Target, uracil-DNA glycosylase from Nitrospirota: MSFKCQHMKGCSMYNFITTSVRIIQLQPFLDEYCMNPDKYKECARYKIKEKGGKSPDNLLPDGKILKI

Starting minibinder, 85 residues: SLEEIAKIVVEKIKELKKKYPDATEKEIKKMVSKAVSEATSDLTTKELKKVIEIALDIAKGQPDKDSKWMKIFIKQLEEALKLAS

Co-folded model of the target and the binder:
């Protein structure tokens, strides 16, 4: 039960969330997208990466922008 | 003010405790994260850290601080602050 999105290791948003106090606020994004085999492709960052683009470092999986 | 936001978070937690007194630890953590996210969406990381520090102080001062609900809330706040150091 340890699904992980293929882009997770290199994702700046994942790394930021898991290394800061932001974890308490944003853990649901990790659970609902990064570690969700049924919904990970709905992540805004996933969609950009699959089209060959680069996501802004503050782009959340739901498409909103995090104030750093 | 950050103090007012922290009070809002703690008050929301008390509301959730009343509504879902039998929630599992996993369910409580999810509800806490959602409540924090809604109250702190426009804050910088430093501002969020301060809010969490204040909320922790408020929670530890509550008469029900030793309840299952409040213990899980307090532990979750403490764990997040460890990552901020």
């Amino acid at each position: 039960m340890s699904f992980k999105c293929q882009h997770m290791k290199g994702c700046s948003m994942y790394n930021f969330i898991t290394t800061s106090v932001r974890i308490i606020q944003l853990q649901p994004f990790l659970d609902e997208y990064c570690m969700n085999p049924d919904k990970y492709k709905e992540c805004a960052r996933y969609k950009i990466k699959e089209k060959g683009g680069k996501s802004p470092d503050n782009l959340l999986p739901d498409g909103k922008i995090l104030k750093i | 003010s950050l103090e007012e936001i922290a009070k809002i978070v703690v008050e929301k937690i008390k509301e959730l405790k009343k509504k879902y007194p039998d929630a599992t630890e996993k369910e409580i953590k999810k509800m806490v994260s959602k409540a924090v996210s809604e109250a702190t969406s426009d804050l910088t990381t430093k501002e969020l850290k301060k809010v969490i520090e204040i909320a922790l102080d408020i929670a530890k001062g509550q008469p029900d601080k030793d309840s299952k609900w409040m213990k899980i809330f307090i532990k979750q706040l403490e764990e997040a602050l460890k990552l901020a150091s």

The site is a mostly helical stretch of the target from Thr18 to Glu32, where hydrophobic Val21, Ile23, Ile24 and Pro28 lie among polar and charged residues. The binder starts by covering it with helices 2, 3 and 4 and the loop after helix 2. Below, target residues are labelled as such, and all others belong to the binder. Every structure and binding outcome here is computed rather than measured. Each step edits the reference, the best design so far.

## Step 1: positions 45 and 80

Owing to isoleucine in place of Thr45 and glycine in place of Ala80, the modelled complex weakens. Thr45, on helix 3, rests against target Phe16 and hydrogen-bonds to target Arg22, while Ala80, on helix 4, meets target Val21 and Ile24. The variant cannot be placed reliably on the target, so its contacts offer no explanation. The starting design remains the reference.

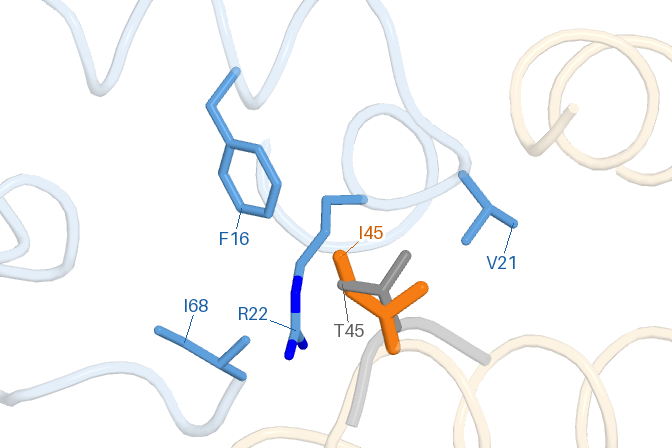
Isoleucine (orange) in place of Thr45 (gray), with target Phe16, Val21 and Arg22 (blue). Dashes in these pictures mark polar contacts in a single prediction; the text goes by what most predictions agree on, which may be fewer bonds.

## Step 2: positions 41 and 52

With aspartate in place of Ser41 and valine in place of Ile52, the design is predicted to bind about as well. Loop position 41 gives up only a glancing contact, and the shorter Val52, on helix 3, keeps target Val21 while losing target Ile24. Neither edit is retained.

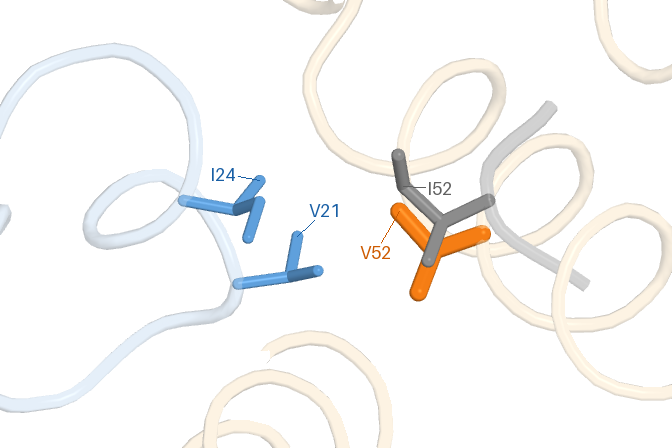
Valine in place of Ile52, with target Val21 and Ile24.

## Step 3: positions 33 and 76

Tyrosine in place of Ser33, with glycine in place of Gln76, enhances predicted affinity. On helix 2, serine's hydrogen bond to the backbone of target Ile24 gives way to a ring lying against target Ile24, Gln27 and Pro28. This broader contact may outweigh the packing on target Ile24 that position 76 largely loses, though neither edit is isolated. Both are carried forward.

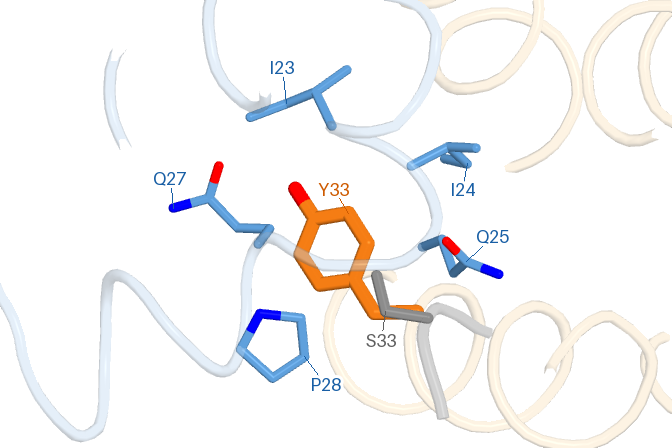
Tyrosine in place of Ser33, with target Ile24, Gln27 and Pro28.

## Step 4: positions 33 and 83

Alanine in place of Tyr33, with valine in place of Leu83, amounts to a predicted downgrade to binding. Ala33 reaches target Gln25 and Pro28 but not target Ile24 or Gln27, and position 83, on helix 4, trades target Ile23 for target Thr19. Thr40 also loses its backbone hydrogen bond to target Gln25. Both edits are dropped.

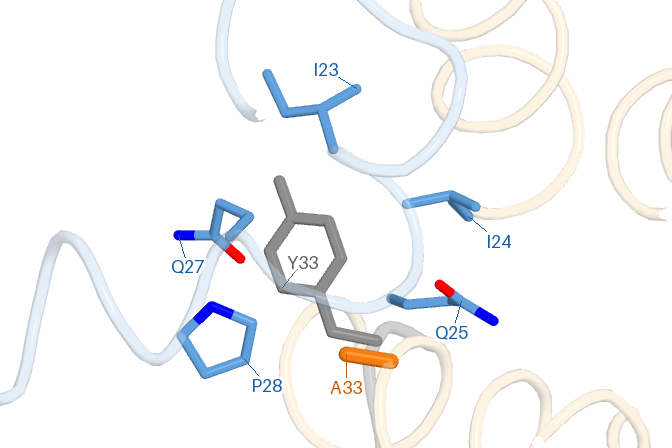
Alanine in place of Tyr33, with target Ile24, Gln25, Gln27 and Pro28.

## Step 5: positions 52 and 76

With valine in place of Ile52 and leucine in place of Gly76, the binder's modelled hold is stronger. Val52 again loses target Ile24, which Leu48 now picks up, and Leu76 only grazes that residue, as glycine does. The contacts explain little, but leucine favors helices far more than glycine and may steady helix 4. Both edits join the reference.

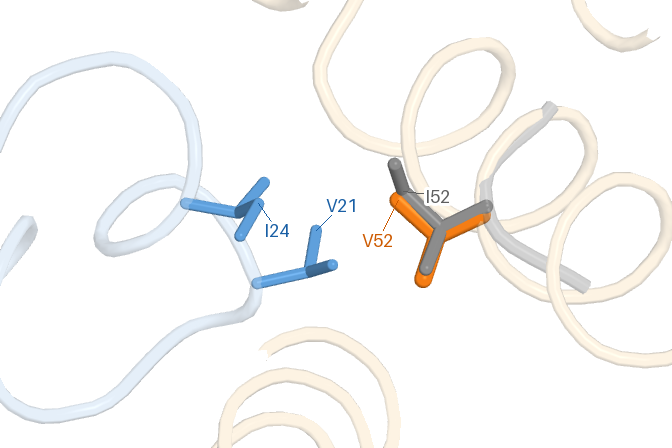
Valine in place of Ile52, with target Val21 and Ile24.

## Step 6: position 45

Owing to aspartate in place of Thr45, the complex is predicted to weaken. A salt bridge to target Arg22 replaces threonine's hydrogen bond and its packing against target Phe16 and Arg22. In this background, the charge pair apparently does not repay the lost packing. The reference keeps Thr45.

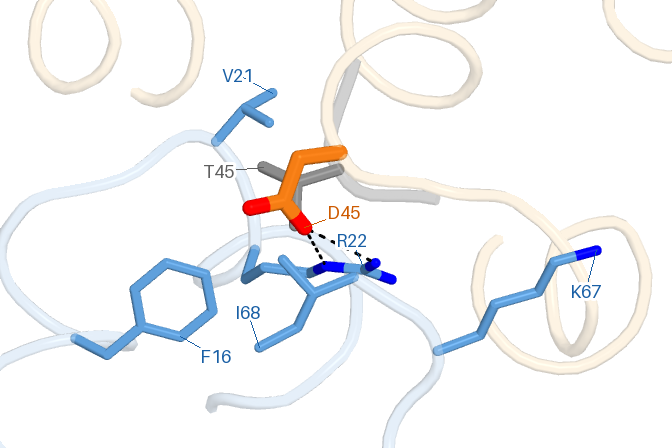
Aspartate in place of Thr45, with target Phe16 and Arg22.

## Step 7: positions 3 and 83

With lysine in place of Glu3 and valine in place of Leu83, the design is expected to bind much as before. Position 3, on helix 1, makes no lasting target contact. Val83 only brushes target Thr19, Ser20 and Ile23, where leucine packs, but Ala84 gains target Ser20, perhaps compensating. Neither edit is kept.

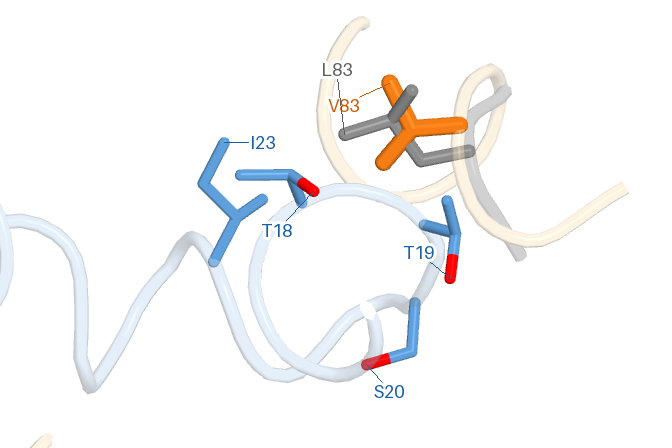
Valine in place of Leu83, with target Thr18, Thr19, Ser20 and Ile23.

## Step 8: positions 13 and 33

Valine in place of Ile13, with alanine in place of Tyr33, reduces computed affinity. Removing the ring again costs packing against target Ile24 and Gln27, although Lys29 gains a backbone hydrogen bond to the latter. Position 13 lies outside the interface, but an effect on the fold cannot be excluded. The reference stands.

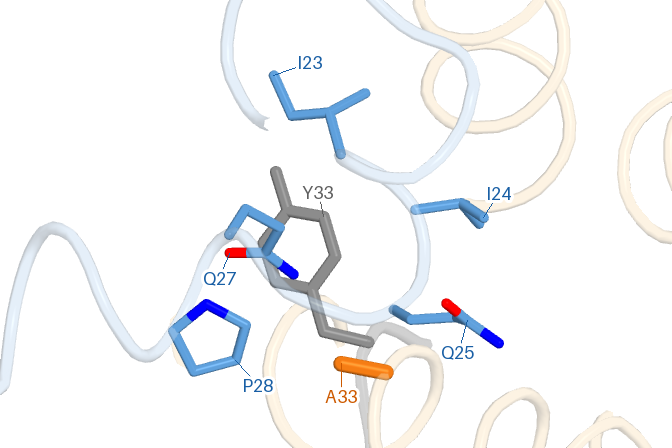
Alanine in place of Tyr33, with target Ile24, Gln27 and Pro28.

## Step 9: positions 33 and 45

Alanine in place of Tyr33, with aspartate in place of Thr45, is a predicted upgrade to binding. Each repeats the exchange seen in earlier, losing variants: Ala33 settles against target Gln25 and Pro28, and Asp45 trades packing for a salt bridge to target Arg22. This time, however, Lys29 on helix 2 adds packing against target Gln27 and a salt bridge to target Asp31, besides the backbone hydrogen bond. The pair may let the binder sit differently, since its loop also loses contacts with target Lys67. Both edits are carried forward.

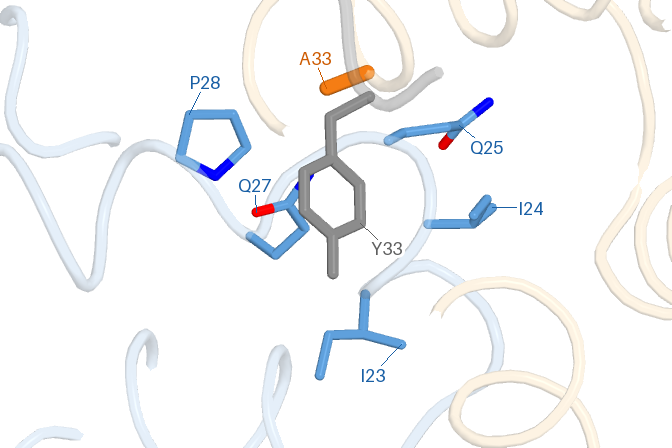
Alanine in place of Tyr33, with target Gln25, Gln27 and Pro28.

## Step 10: position 83

With valine in place of Leu83, the binder's predicted hold is stronger. Both side chains meet target Thr18, Thr19 and Ile23, and Ala80 loses target Val21, so the contacts do not explain the gain. Earlier variants containing Val83 do not improve, which suggests that its value depends on the surrounding design. Val83 is retained.

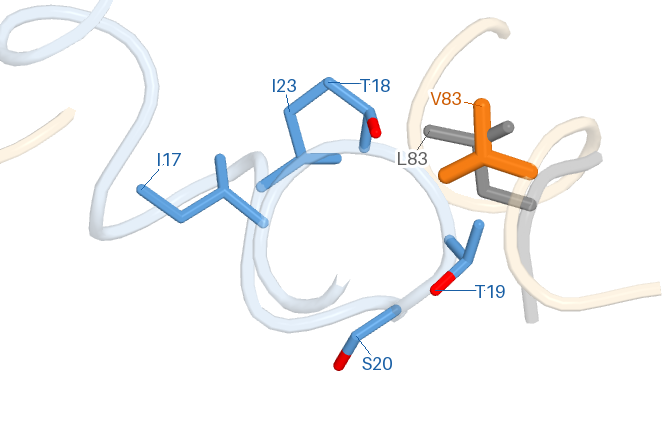
Valine in place of Leu83, with target Thr18, Thr19 and Ile23.

## Step 11: positions 49 and 83

With arginine in place of Lys49 and serine in place of Val83, the modelled complex stays about as strong. Either residue at position 49 merely skims target Val21. Ser83 loses target Ile23 but hydrogen-bonds to the backbone of target Thr18, plausibly an even exchange. The reference is unchanged.

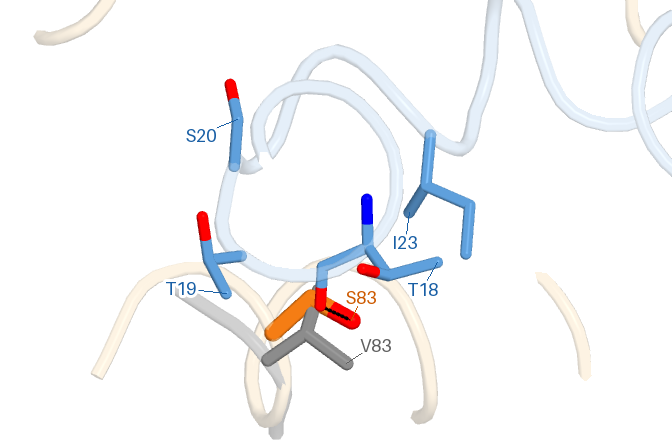
Serine in place of Val83, with target Thr18, Thr19 and Ile23.

## Step 12: positions 43 and 45

With tryptophan in place of Leu43 and glutamate in place of Asp45, the design is predicted to bind far worse. Loop position 43 keeps its backbone hydrogen bond to target Arg22, but the longer Glu45 leaves the salt bridge for target Ser20 and Val21. Helix 4 also loses contacts, and either the acid's reach or tryptophan's bulk could be responsible. Both edits are discarded.

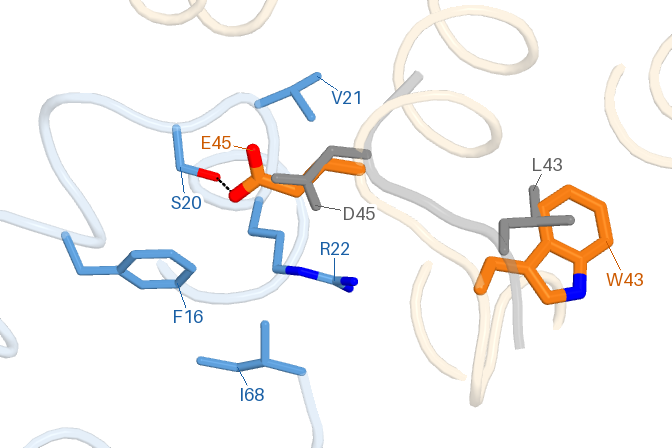
Glutamate in place of Asp45 and tryptophan in place of Leu43, with target Ser20, Val21 and Arg22.

## Step 13: position 3

Lysine in place of Glu3 is essentially neutral for predicted affinity. Neither side chain engages the target, which probably explains why reversing the charge matters little. Glu3 stays.

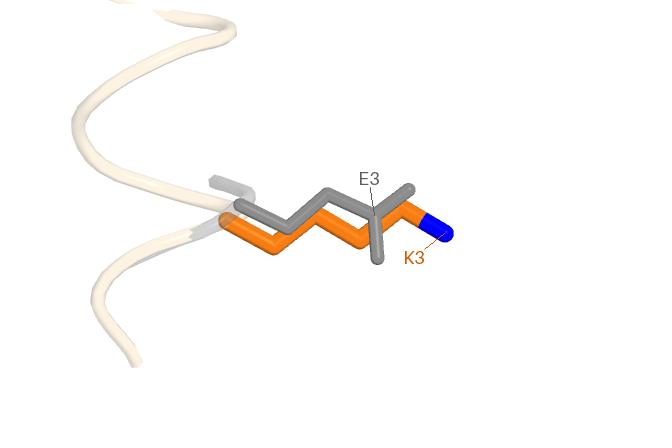
Lysine in place of Glu3, with no target residue close enough to draw.

## Step 14: position 17

Glutamine in place of Lys17 counts as a neutral edit for modelled binding. This helix 1 position likewise has no stable target contact before or after. The edit is not kept.

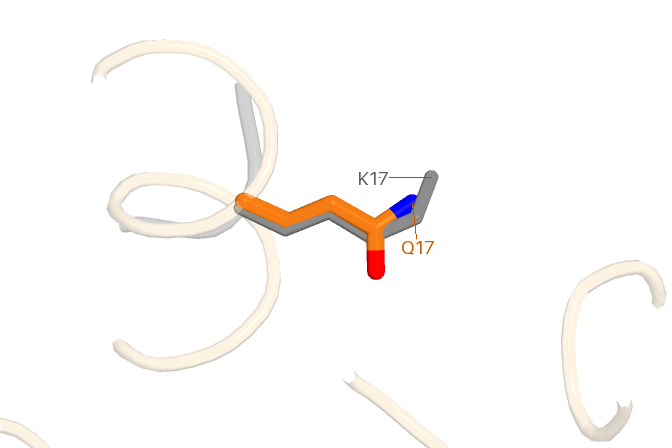
Glutamine in place of Lys17, with no target residue close enough to draw.

## Step 15: positions 36 and 45

With leucine in place of both Val36 and Asp45, the binder's computed hold is far weaker. Position 36, on helix 2, still meets target Ile24, while Leu45 exchanges the salt bridge for packing against target Phe16 and Arg22. The lost charge pair may be costly here, though added bulk at position 36 could contribute. The reference stands.

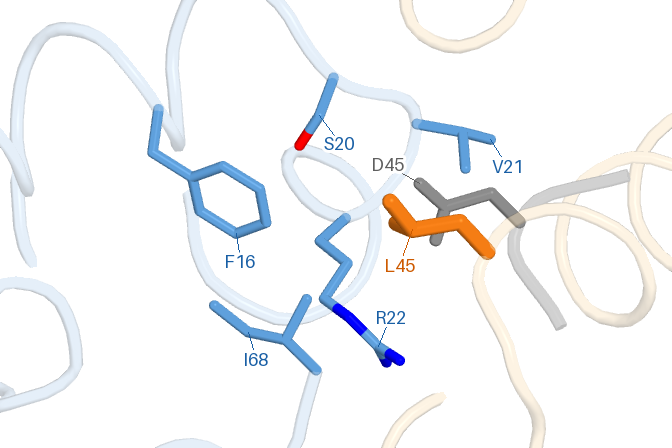
Leucine in place of Asp45, with target Phe16 and Arg22.

## Step 16: positions 29 and 48

Owing to glutamate in place of Lys29 and glutamine in place of Leu48, the modelled complex weakens greatly. Glu29 loses target Gln27 and puts a negative charge beside target Asp31, lysine's former partner. Gln48, on helix 3, hydrogen-bonds to target Gln25 but gives up leucine's packing against target Arg22 and Ile24. Repulsion and lost hydrophobic cover may both matter, and neither edit is retained.

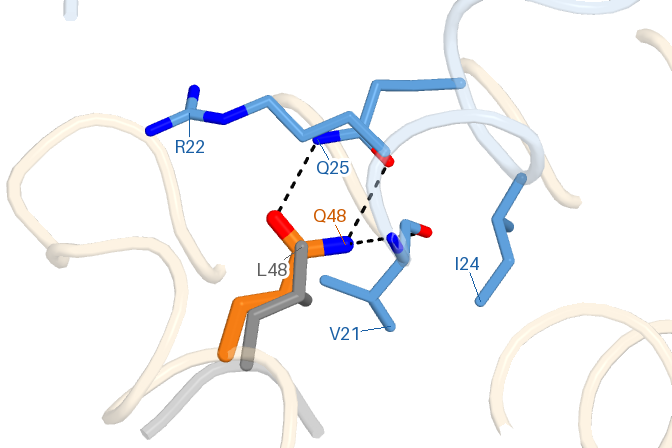
Glutamine in place of Leu48, with target Val21, Arg22, Ile24 and Gln25.

## Step 17: positions 33 and 76

With serine in place of Ala33 and glutamine in place of Leu76, the design is predicted to bind worse. Ser33 regains its hydrogen bond to the backbone of target Ile24, but position 76 loses target Gln27, and Lys29 releases target Gln27 and Asp31. These losses seem to outweigh the restored bond, and both edits are dropped.

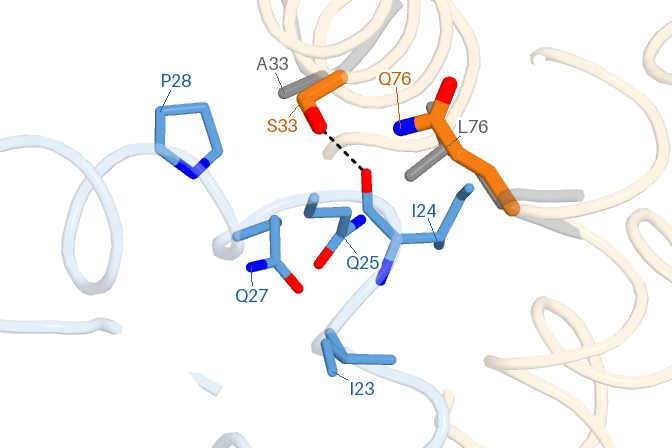
Serine in place of Ala33 and glutamine in place of Leu76, with target Ile24, Gln27 and Pro28.

## The resulting design

The best design is the reference from step 10: SLEEIAKIVVEKIKELKKKYPDATEKEIKKMVAKAVSEATSDLTDKELKKVVEIALDIAKGQPDKDSKWMKIFIKLLEEALKVAS

It carries Ala33, Asp45, Val52, Leu76 and Val83, and is predicted to bind far better than the start, with a confidently modelled interface.

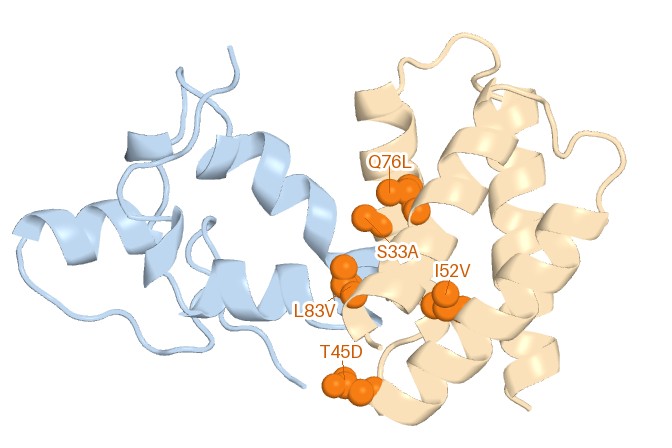
The final complex, with the target pale blue, the binder pale orange and side chains that differ from the start as orange spheres.

The predictions favor a hydrophobic center, with Val36, Leu48 and Leu77 around target Ile24, supported by hydrogen bonds from Thr40 to target Gln25 and from the Leu43 backbone to target Arg22. Complementary charges flank it: Lys29 and Lys30 pair with target Asp31 and Glu32, and Asp45 with target Arg22. Alanine at 33 and aspartate at 45 are favored together, but not apart. On helix 4, leucine at 76 and valine at 83 suit this arrangement, and serine appears tolerated at 83.

The predictions disfavor variants with an acid at 29 and a polar residue at 48, or with glutamate or leucine at 45 alongside a bulkier residue at 43 or 36, though these paired edits leave the individual costs unresolved. Charge edits at positions 3 and 17 make little predicted difference.